# Editing a nanobody against an IS110 family transposase

The target is an IS110 family transposase from *Chryseobacterium tructae*, possibly a single domain of it.

Target sequence: MRQKYVIGIDISKSKLDCAIMDSEYKIQCEQIIPNTEKGISSFLKGILKLLKITKEDLLICCENTGIYNRPLEKFLFKNQSICFGWNILLKIKKSSQ

Starting nanobody (VHH), numbered sequentially along the chain: QVQLVESGGGLVQAGGSLRLSCAASGRVSSDFLFAWFRQAPGKEREFVAAVAFGDRTDYADSVKGRFTISRDNAKNTVFLQMNSLKPEDTAVYYCAAAPVVPGDWEEENFDYWGQGTQVTVSS

Backbone model:
């Protein structure tokens, strides 16, 4: 794929379970963030800085959950250079086990 | 809960080197972001360096090329190797940690702090 990293997101009412993966889908980091536009924007700003990449280097994948998608949808509308795919099932497990 | 304890500070001549250590204990994971901040007398605390997942790093412009942050995940220890030290580097150095990668390296975004270690660089 052309993107260097994939972020798989499992969307809940109040939180997003995020898995940051390389281009071979190997998990690099797992984090739980607030399901808010501010939470998503803050998380991605930090991630782009740490990975030393641009928005064009990311693919975000998640399952469509209806109304709980709205903060992510608003963020993506403002950040159209990020590649995005709905309805791709990604299982994200907490790193705390 | 996480506890952070810094060590390795001291007095050194300009041009010299020091290595700071930060021992982290408690509920710590490899997904934490660790950072060093410093505060010189009469100044605001400022970001120095960060290390995150996969040993990914970021540095303040004032220390790039001279300082190296690293971590030993097996020992939950973070290091700051400080080379080519200048009198301007004189400060109390603080270890800080954030469980979630923050959007920027502002001190308000870090949940856990050590008590600090003094570094004094004489000319």
């Amino acid at each position: 794929m052309r993107q260097k990293y994939v972020i798989g997101i499992d969307i809940s009412k109040s939180k997003l379970d995020c898995a940051i993966m390389d281009s071979e889908y190997k998990i690099q980091c797992e984090q739980i963030i607030p399901n808010t536009e501010k939470g998503i924007s803050s998380f991605l700003k930090g991630i782009l800085k740490l990975l030393k990449i641009t928005k064009e280097d990311l693919l975000i994948c998640c399952e469509n959950t209806g109304i709980y998608n709205r903060p992510l949808e608003k963020f993506l509308f403002k950040n159209q250079s990020i590649c995005f795919g709905w309805n791709i099932l990604l299982k994200i497990k907490k790193s705390s086990q | 809960q996480v506890q952070l304890v810094e060590s390795g500070g001291g007095l050194v001549q300009a041009g010299g080197s020091l290595r700071l250590s930060c021992a982290a204990s408690g509920r710590v994971s490899s997904d934490f972001l660790f950072a060093w901040f410093r505060q010189a007398p009469g100044k605001e605390r400022e970001f120095v360096a960060a290390v995150a997942f996969g040993d990914r790093t970021d540095y303040a412009d004032s220390v790039k090329g001279r300082f190296t942050i690293s971590r030993d995940n097996a020992k939950n220890t973070v290091f700051l190797q400080m080379n080519s030290l200048k009198p301007e580097d004189t400060a109390v150095y603080y270890c800080a940690a954030a469980p979630v990668v923050p959007g920027d390296w502002e001190e308000e975004n870090f949940d856990y702090w050590g008590q600090g270690t003094q570094v004094t660089v004489s000319s």

All structures and binding changes described here are computational predictions, not experimental observations.

## 1. D31Y, R56S and G103L

What happens if each binding loop of the nanobody takes an edit: D31Y in CDR1, R56S in CDR2 and G103L in CDR3?

Result: The combination is predicted to impair binding greatly. In the starting design, binder D31 lies against target C29, binder R56 hydrogen-bonds to target Y5, and the backbone of binder G103 bonds to target S42. The variant cannot be placed reliably on the target, and no single edit can be blamed. The starting design remains the parent, the best so far and the base for further edits.

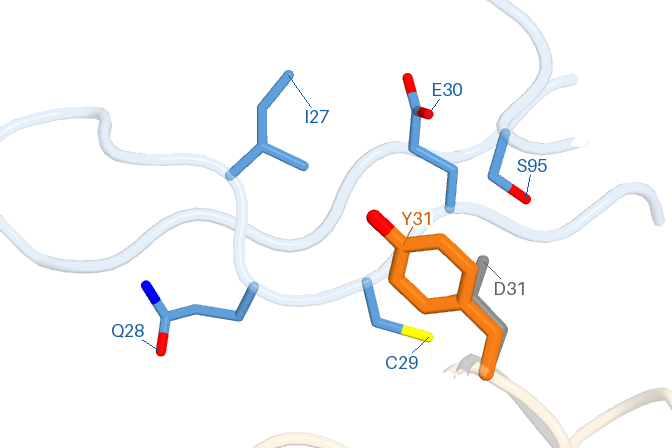
D31Y laid onto the parent's pose, with the old side chain gray, the new one orange and target I27, Q28, C29, E30 and S95 blue. Here and below, any dashes link polar atoms that lie close in one sampled model; the description keeps to bonds found in a majority of the models.

## 2. G103T

What does G103T alone do in CDR3?

Result: It is predicted to impair binding severely. Glycine offers a backbone hydrogen bond to S42 on the target's helix, whereas the threonine variant has no dependable binding geometry. Threonine branches right beside the backbone, which may restrict the shape this loop needs.

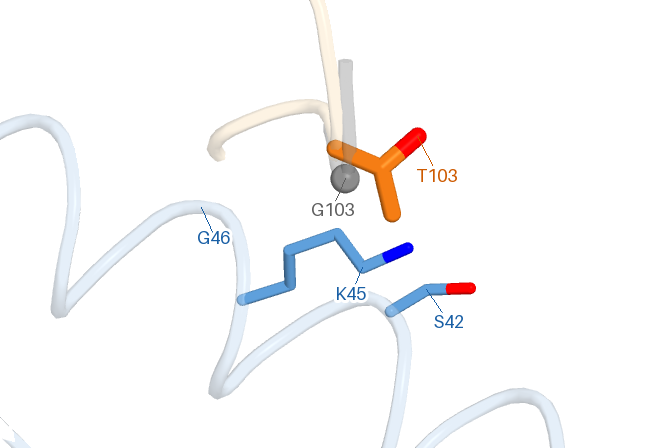
G103T beside target S42, K45 and G46.

## 3. A52W

How does CDR2 respond to a much larger side chain, A52W?

Result: A large impairment of binding is predicted. Alanine's methyl group rests on target L50, and with tryptophan the complex becomes uncertain. The rigid double ring is probably too bulky for this space.

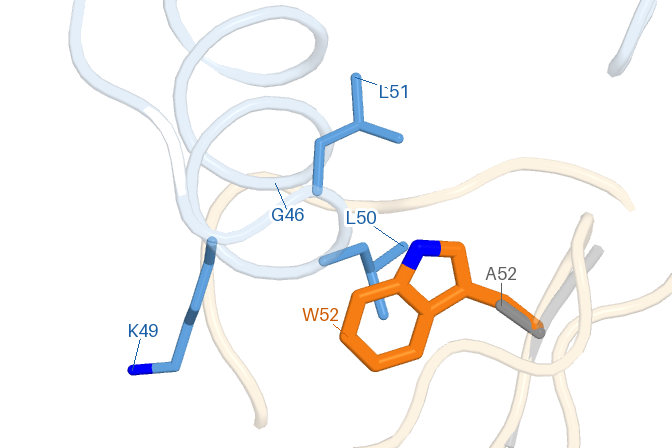
A52W laid onto the parent's pose, near target G46, K49, L50 and L51.

## 4. R56A, T57S and V101T

What follows from combining R56A and T57S in CDR2 with V101T in CDR3?

Result: These edits are predicted to improve binding, and the variant becomes the parent. Binder A56 gives up arginine's contacts with target Y5 and L51 and meets L50 instead, while binder S57 keeps the backbone hydrogen bond to target K52.

Threonine has valine's shape with a hydroxyl replacing a methyl. Binder T101 keeps its backbone bond to target Q31 and adds a side-chain hydrogen bond to it. It stays against target G46 and I47 and trades L50 for F43. Binder D31 also gains contact with target E30, including a hydrogen bond to its backbone. Threonine plausibly suits a spot that is partly polar and partly hydrophobic, but the gain belongs to the edits as a group.

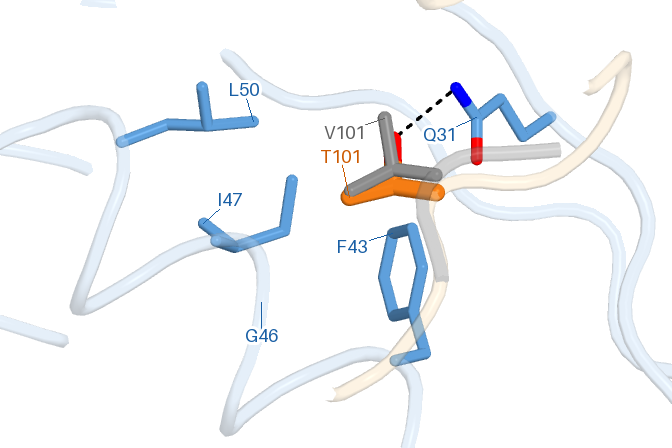
V101T among target Q31, F43, G46, I47 and L50.

## 5. D104E

Does lengthening an acidic CDR3 side chain, D104E, make a difference?

Result: The edit is predicted to improve binding and is carried forward. Aspartate only grazes target K45, whereas glutamate forms salt bridges with both K45 and K49. These lysines lie a helical turn apart, and the extra methylene apparently brings the charge within reach of both. Binder G103 also gains a backbone bond to target K49, and binder W105 meets target G46, although binder F53 loses touch with target I47.

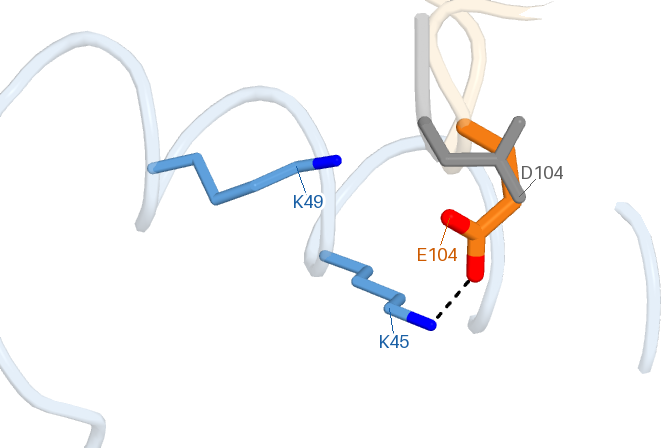
D104E with target K45 and K49.

## 6. L33S

What if a CDR1 leucine becomes small and polar, as in L33S?

Result: Predicted binding is sharply impaired. Binder L33 sits against target L50, and without it no convincing complex emerges. Serine is probably too short and too polar to cover that hydrophobic side chain.

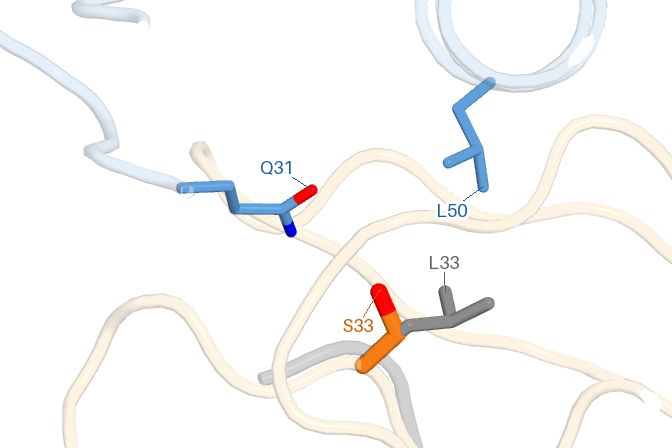
L33S laid onto the parent's pose, near target Q31 and L50.

## 7. F53Y

How much does one added hydroxyl in CDR2, F53Y, matter?

Result: It is predicted to impair binding greatly. Phenylalanine nestles among target I20, Q28, C29 and L51, between the strands and the helix. The tyrosine variant has no reliable placement, perhaps because this largely nonpolar pocket offers the hydroxyl neither room nor a partner.

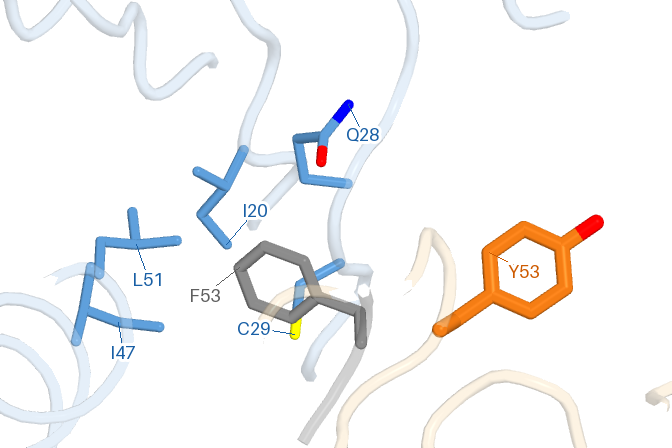
F53Y among target I20, Q28, C29, I47 and L51.

## 8. E104Q

What comes of exchanging an acid for its amide in CDR3, E104Q?

Result: The model predicts strongly impaired binding. The parent's glutamate pairs with target K45 and K49, while the variant's position on the target is unresolved. Glutamine has similar reach but is neutral, which suggests that the negative charge matters here.

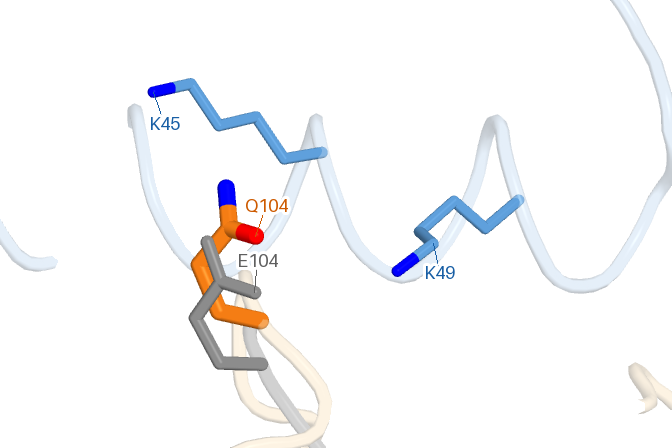
E104Q with target K45 and K49.

## 9. L33D, D58S and G103N

How do L33D in CDR1, D58S in CDR2 and G103N in CDR3 fare together?

Result: They are predicted to impair binding severely, and the nanobody adopts a different pose. Binder position 33 loses target L50, and position 58, previously at the fringe, has no stable contact. Binder N103 loses glycine's bonds to target S42 and K49 and merely brushes E37 and K78. A charge in place of L33 is a plausible culprit, given L33S, but this variant does not isolate it.

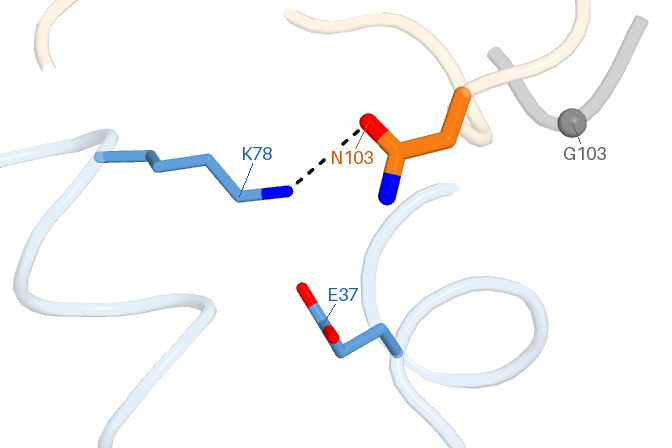
G103N near target E37 and K78, with the parent laid onto the variant's pose.

## 10. D31S, P99S and T101V

What happens with D31S in CDR1, plus P99S and the reversion T101V in CDR3?

Result: This set is predicted to impair binding. Binder S31 keeps the backbone bond to target Q31 but loses aspartate's contacts with C29 and E30. Binder V101 loses the side-chain hydrogen bond to target Q31 and shifts from F43 back to L50. Binder position 99 stays peripheral. Contacts gained elsewhere, such as binder F53 with target I47, apparently do not compensate. The outcome fits a useful role for threonine's hydroxyl without proving it.

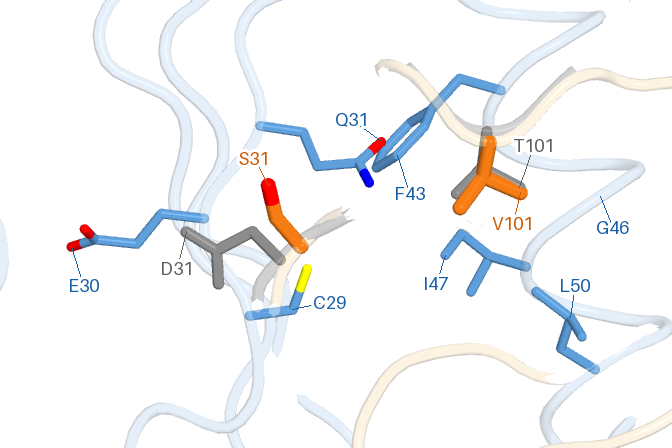
T101V and D31S with target C29, E30, Q31, F43, G46, I47 and L50.

## 11. W105Q

What is the effect of replacing a CDR3 aromatic ring with an amide, W105Q?

Result: The edit is predicted to impair binding greatly. Tryptophan spreads over G46, K49 and L50 on the target's helix, and the glutamine variant finds no clear binding position. Target G46 has no side chain, so a broad ring probably fills space that a slim, polar group cannot.

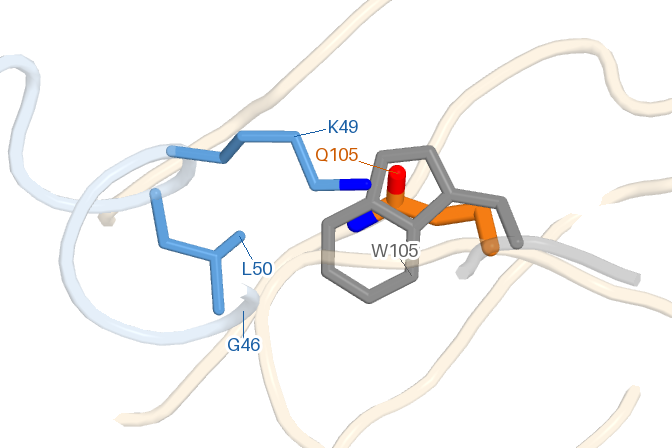
W105Q laid onto the parent's pose, by target G46, K49 and L50.

## 12. A52L

What does a medium-sized aliphatic side chain, A52L, do in CDR2?

Result: Leucine is predicted to improve binding, and this variant becomes the parent. It keeps alanine's contact with target L50 and also reaches C29. Nearby, the binder's backbone gains hydrogen bonds from D55 to target K52 and from S57 to target L50, though binder D31 now sits near the like charge of target E30. Set beside A52W, this suggests a hydrophobic gap that alanine underfills and tryptophan overfills.

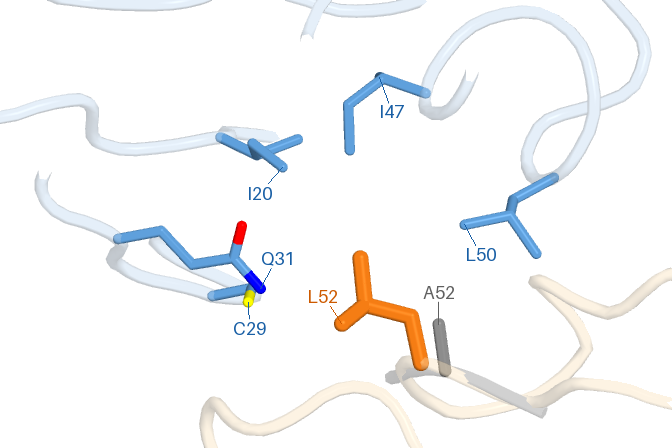
A52L among target I20, C29, Q31, I47 and L50.

## 13. G103D

What if CDR3 gains another acid through G103D?

Result: Predicted binding is essentially unchanged, and the parent keeps its glycine. Aspartate retains the backbone bond to target K49 and leans against S42 and K45, but loses the hydrogen bonds to S42 and forms no salt bridge. Gains and losses may cancel, so glycine is evidently not the only residue that fits.

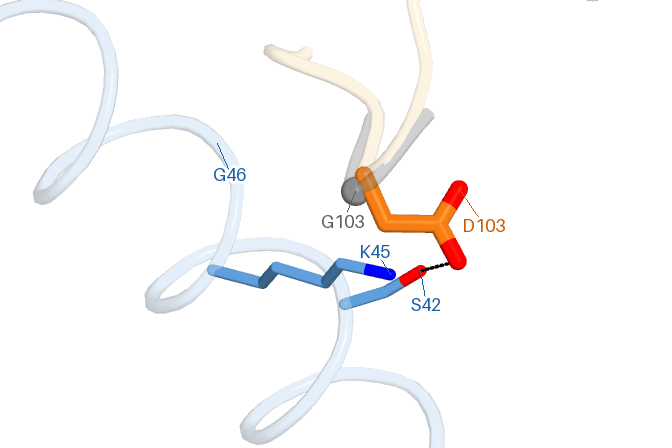
G103D beside target S42, K45 and G46.

## 14. F53M

How does a flexible hydrophobic chain compare with a ring in CDR2, as in F53M?

Result: Methionine is predicted to impair binding severely. Phenylalanine's fit against target I20, Q28, C29 and L51 gives way to an ill-defined complex. Together with F53Y, this implies that the pocket prefers a side chain that is both flat and nonpolar.

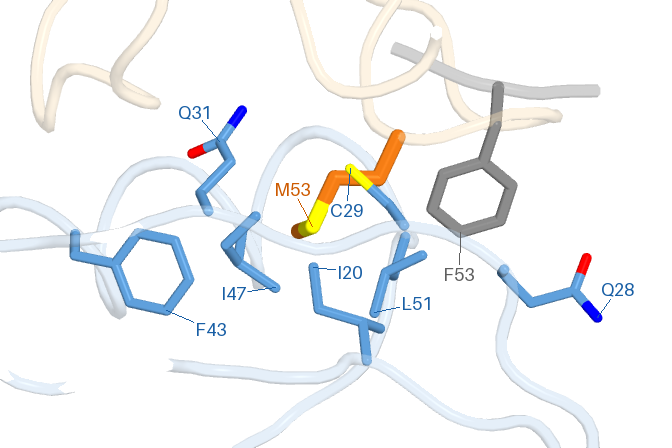
F53M laid onto the parent's pose, with target residues including I20, Q28, C29 and L51.

## 15. P102V

What follows from exchanging a CDR3 proline for valine, P102V?

Result: A large impairment of binding is predicted, with no trustworthy placement. Proline only skims target S42 and G46, so its contacts do not explain the loss. Its ring may hold the loop in shape for its neighbours.

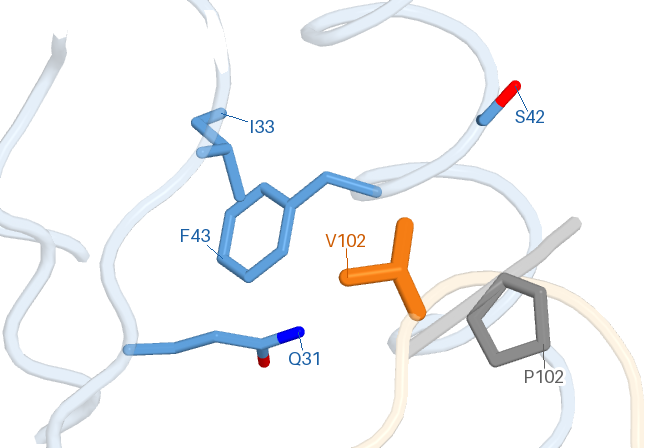
P102V near target Q31, I33, S42 and F43.

## 16. L52D, P99E and E104D

What do L52D in CDR2 and P99E and E104D in CDR3 do together?

Result: The combination is predicted to impair binding greatly and is not kept. In the parent, binder L52 touches target C29 and L50, binder P99 is marginal, and binder E104 bridges target K45 and K49. The variant yields no credible complex. A charge in the hydrophobic gap and a shorter reach to the lysines could both contribute, though earlier parents tolerate D104.

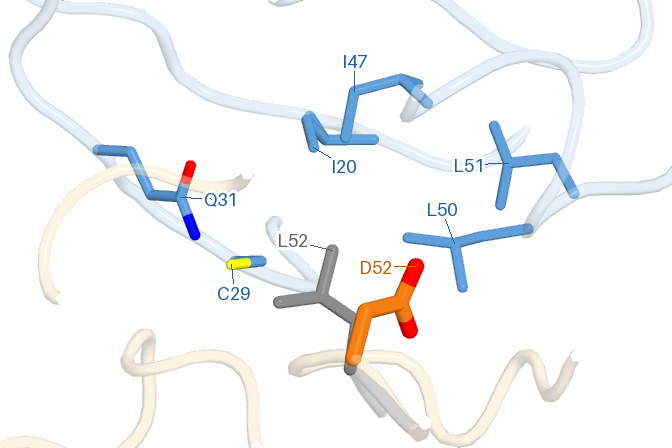
L52D laid onto the parent's pose, among target I20, C29, Q31, I47, L50 and L51.

## The best design and what the target wants

The best design carries A52L, R56A, T57S, V101T and D104E. It is predicted to bind far better than the starting nanobody, and its interface is modelled with confidence.

Final sequence: QVQLVESGGGLVQAGGSLRLSCAASGRVSSDFLFAWFRQAPGKEREFVAAVLFGDASDYADSVKGRFTISRDNAKNTVFLQMNSLKPEDTAVYYCAAAPVTPGEWEEENFDYWGQGTQVTVSS

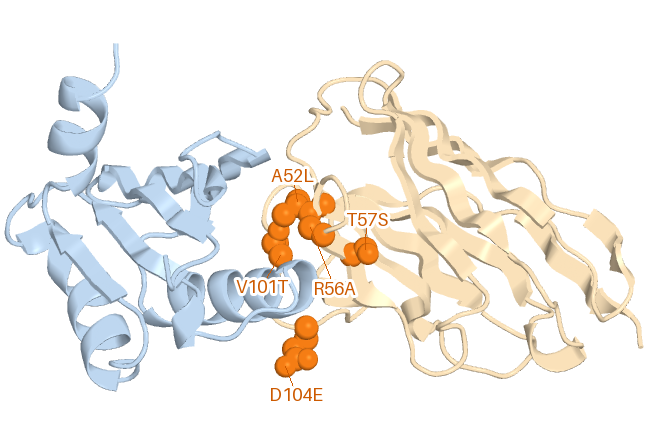
The whole final complex, with the target pale blue, the binder pale orange and the side chains that differ from the start as orange spheres.

The predictions favor hydrophobic cover around target L50, supplied by binder L33, L52 and W105, with binder F53 in the adjoining pocket. Shape matters as well as chemistry: leucine is preferred to alanine or tryptophan at position 52, and phenylalanine to tyrosine or methionine at 53.

Around this core, they favor a long acidic side chain at binder position 104 to reach target K45 and K49. Binder T101 and D31 appear useful for hydrogen bonding to the target's strand at E30 and Q31, although that evidence comes only from combined edits. CDR3 does best with proline kept at 102 and glycine or aspartate at 103.

The predictions argue against polar or charged replacements in the binder's hydrophobic core, a neutral amide at 104, valine at 102 and threonine at 103.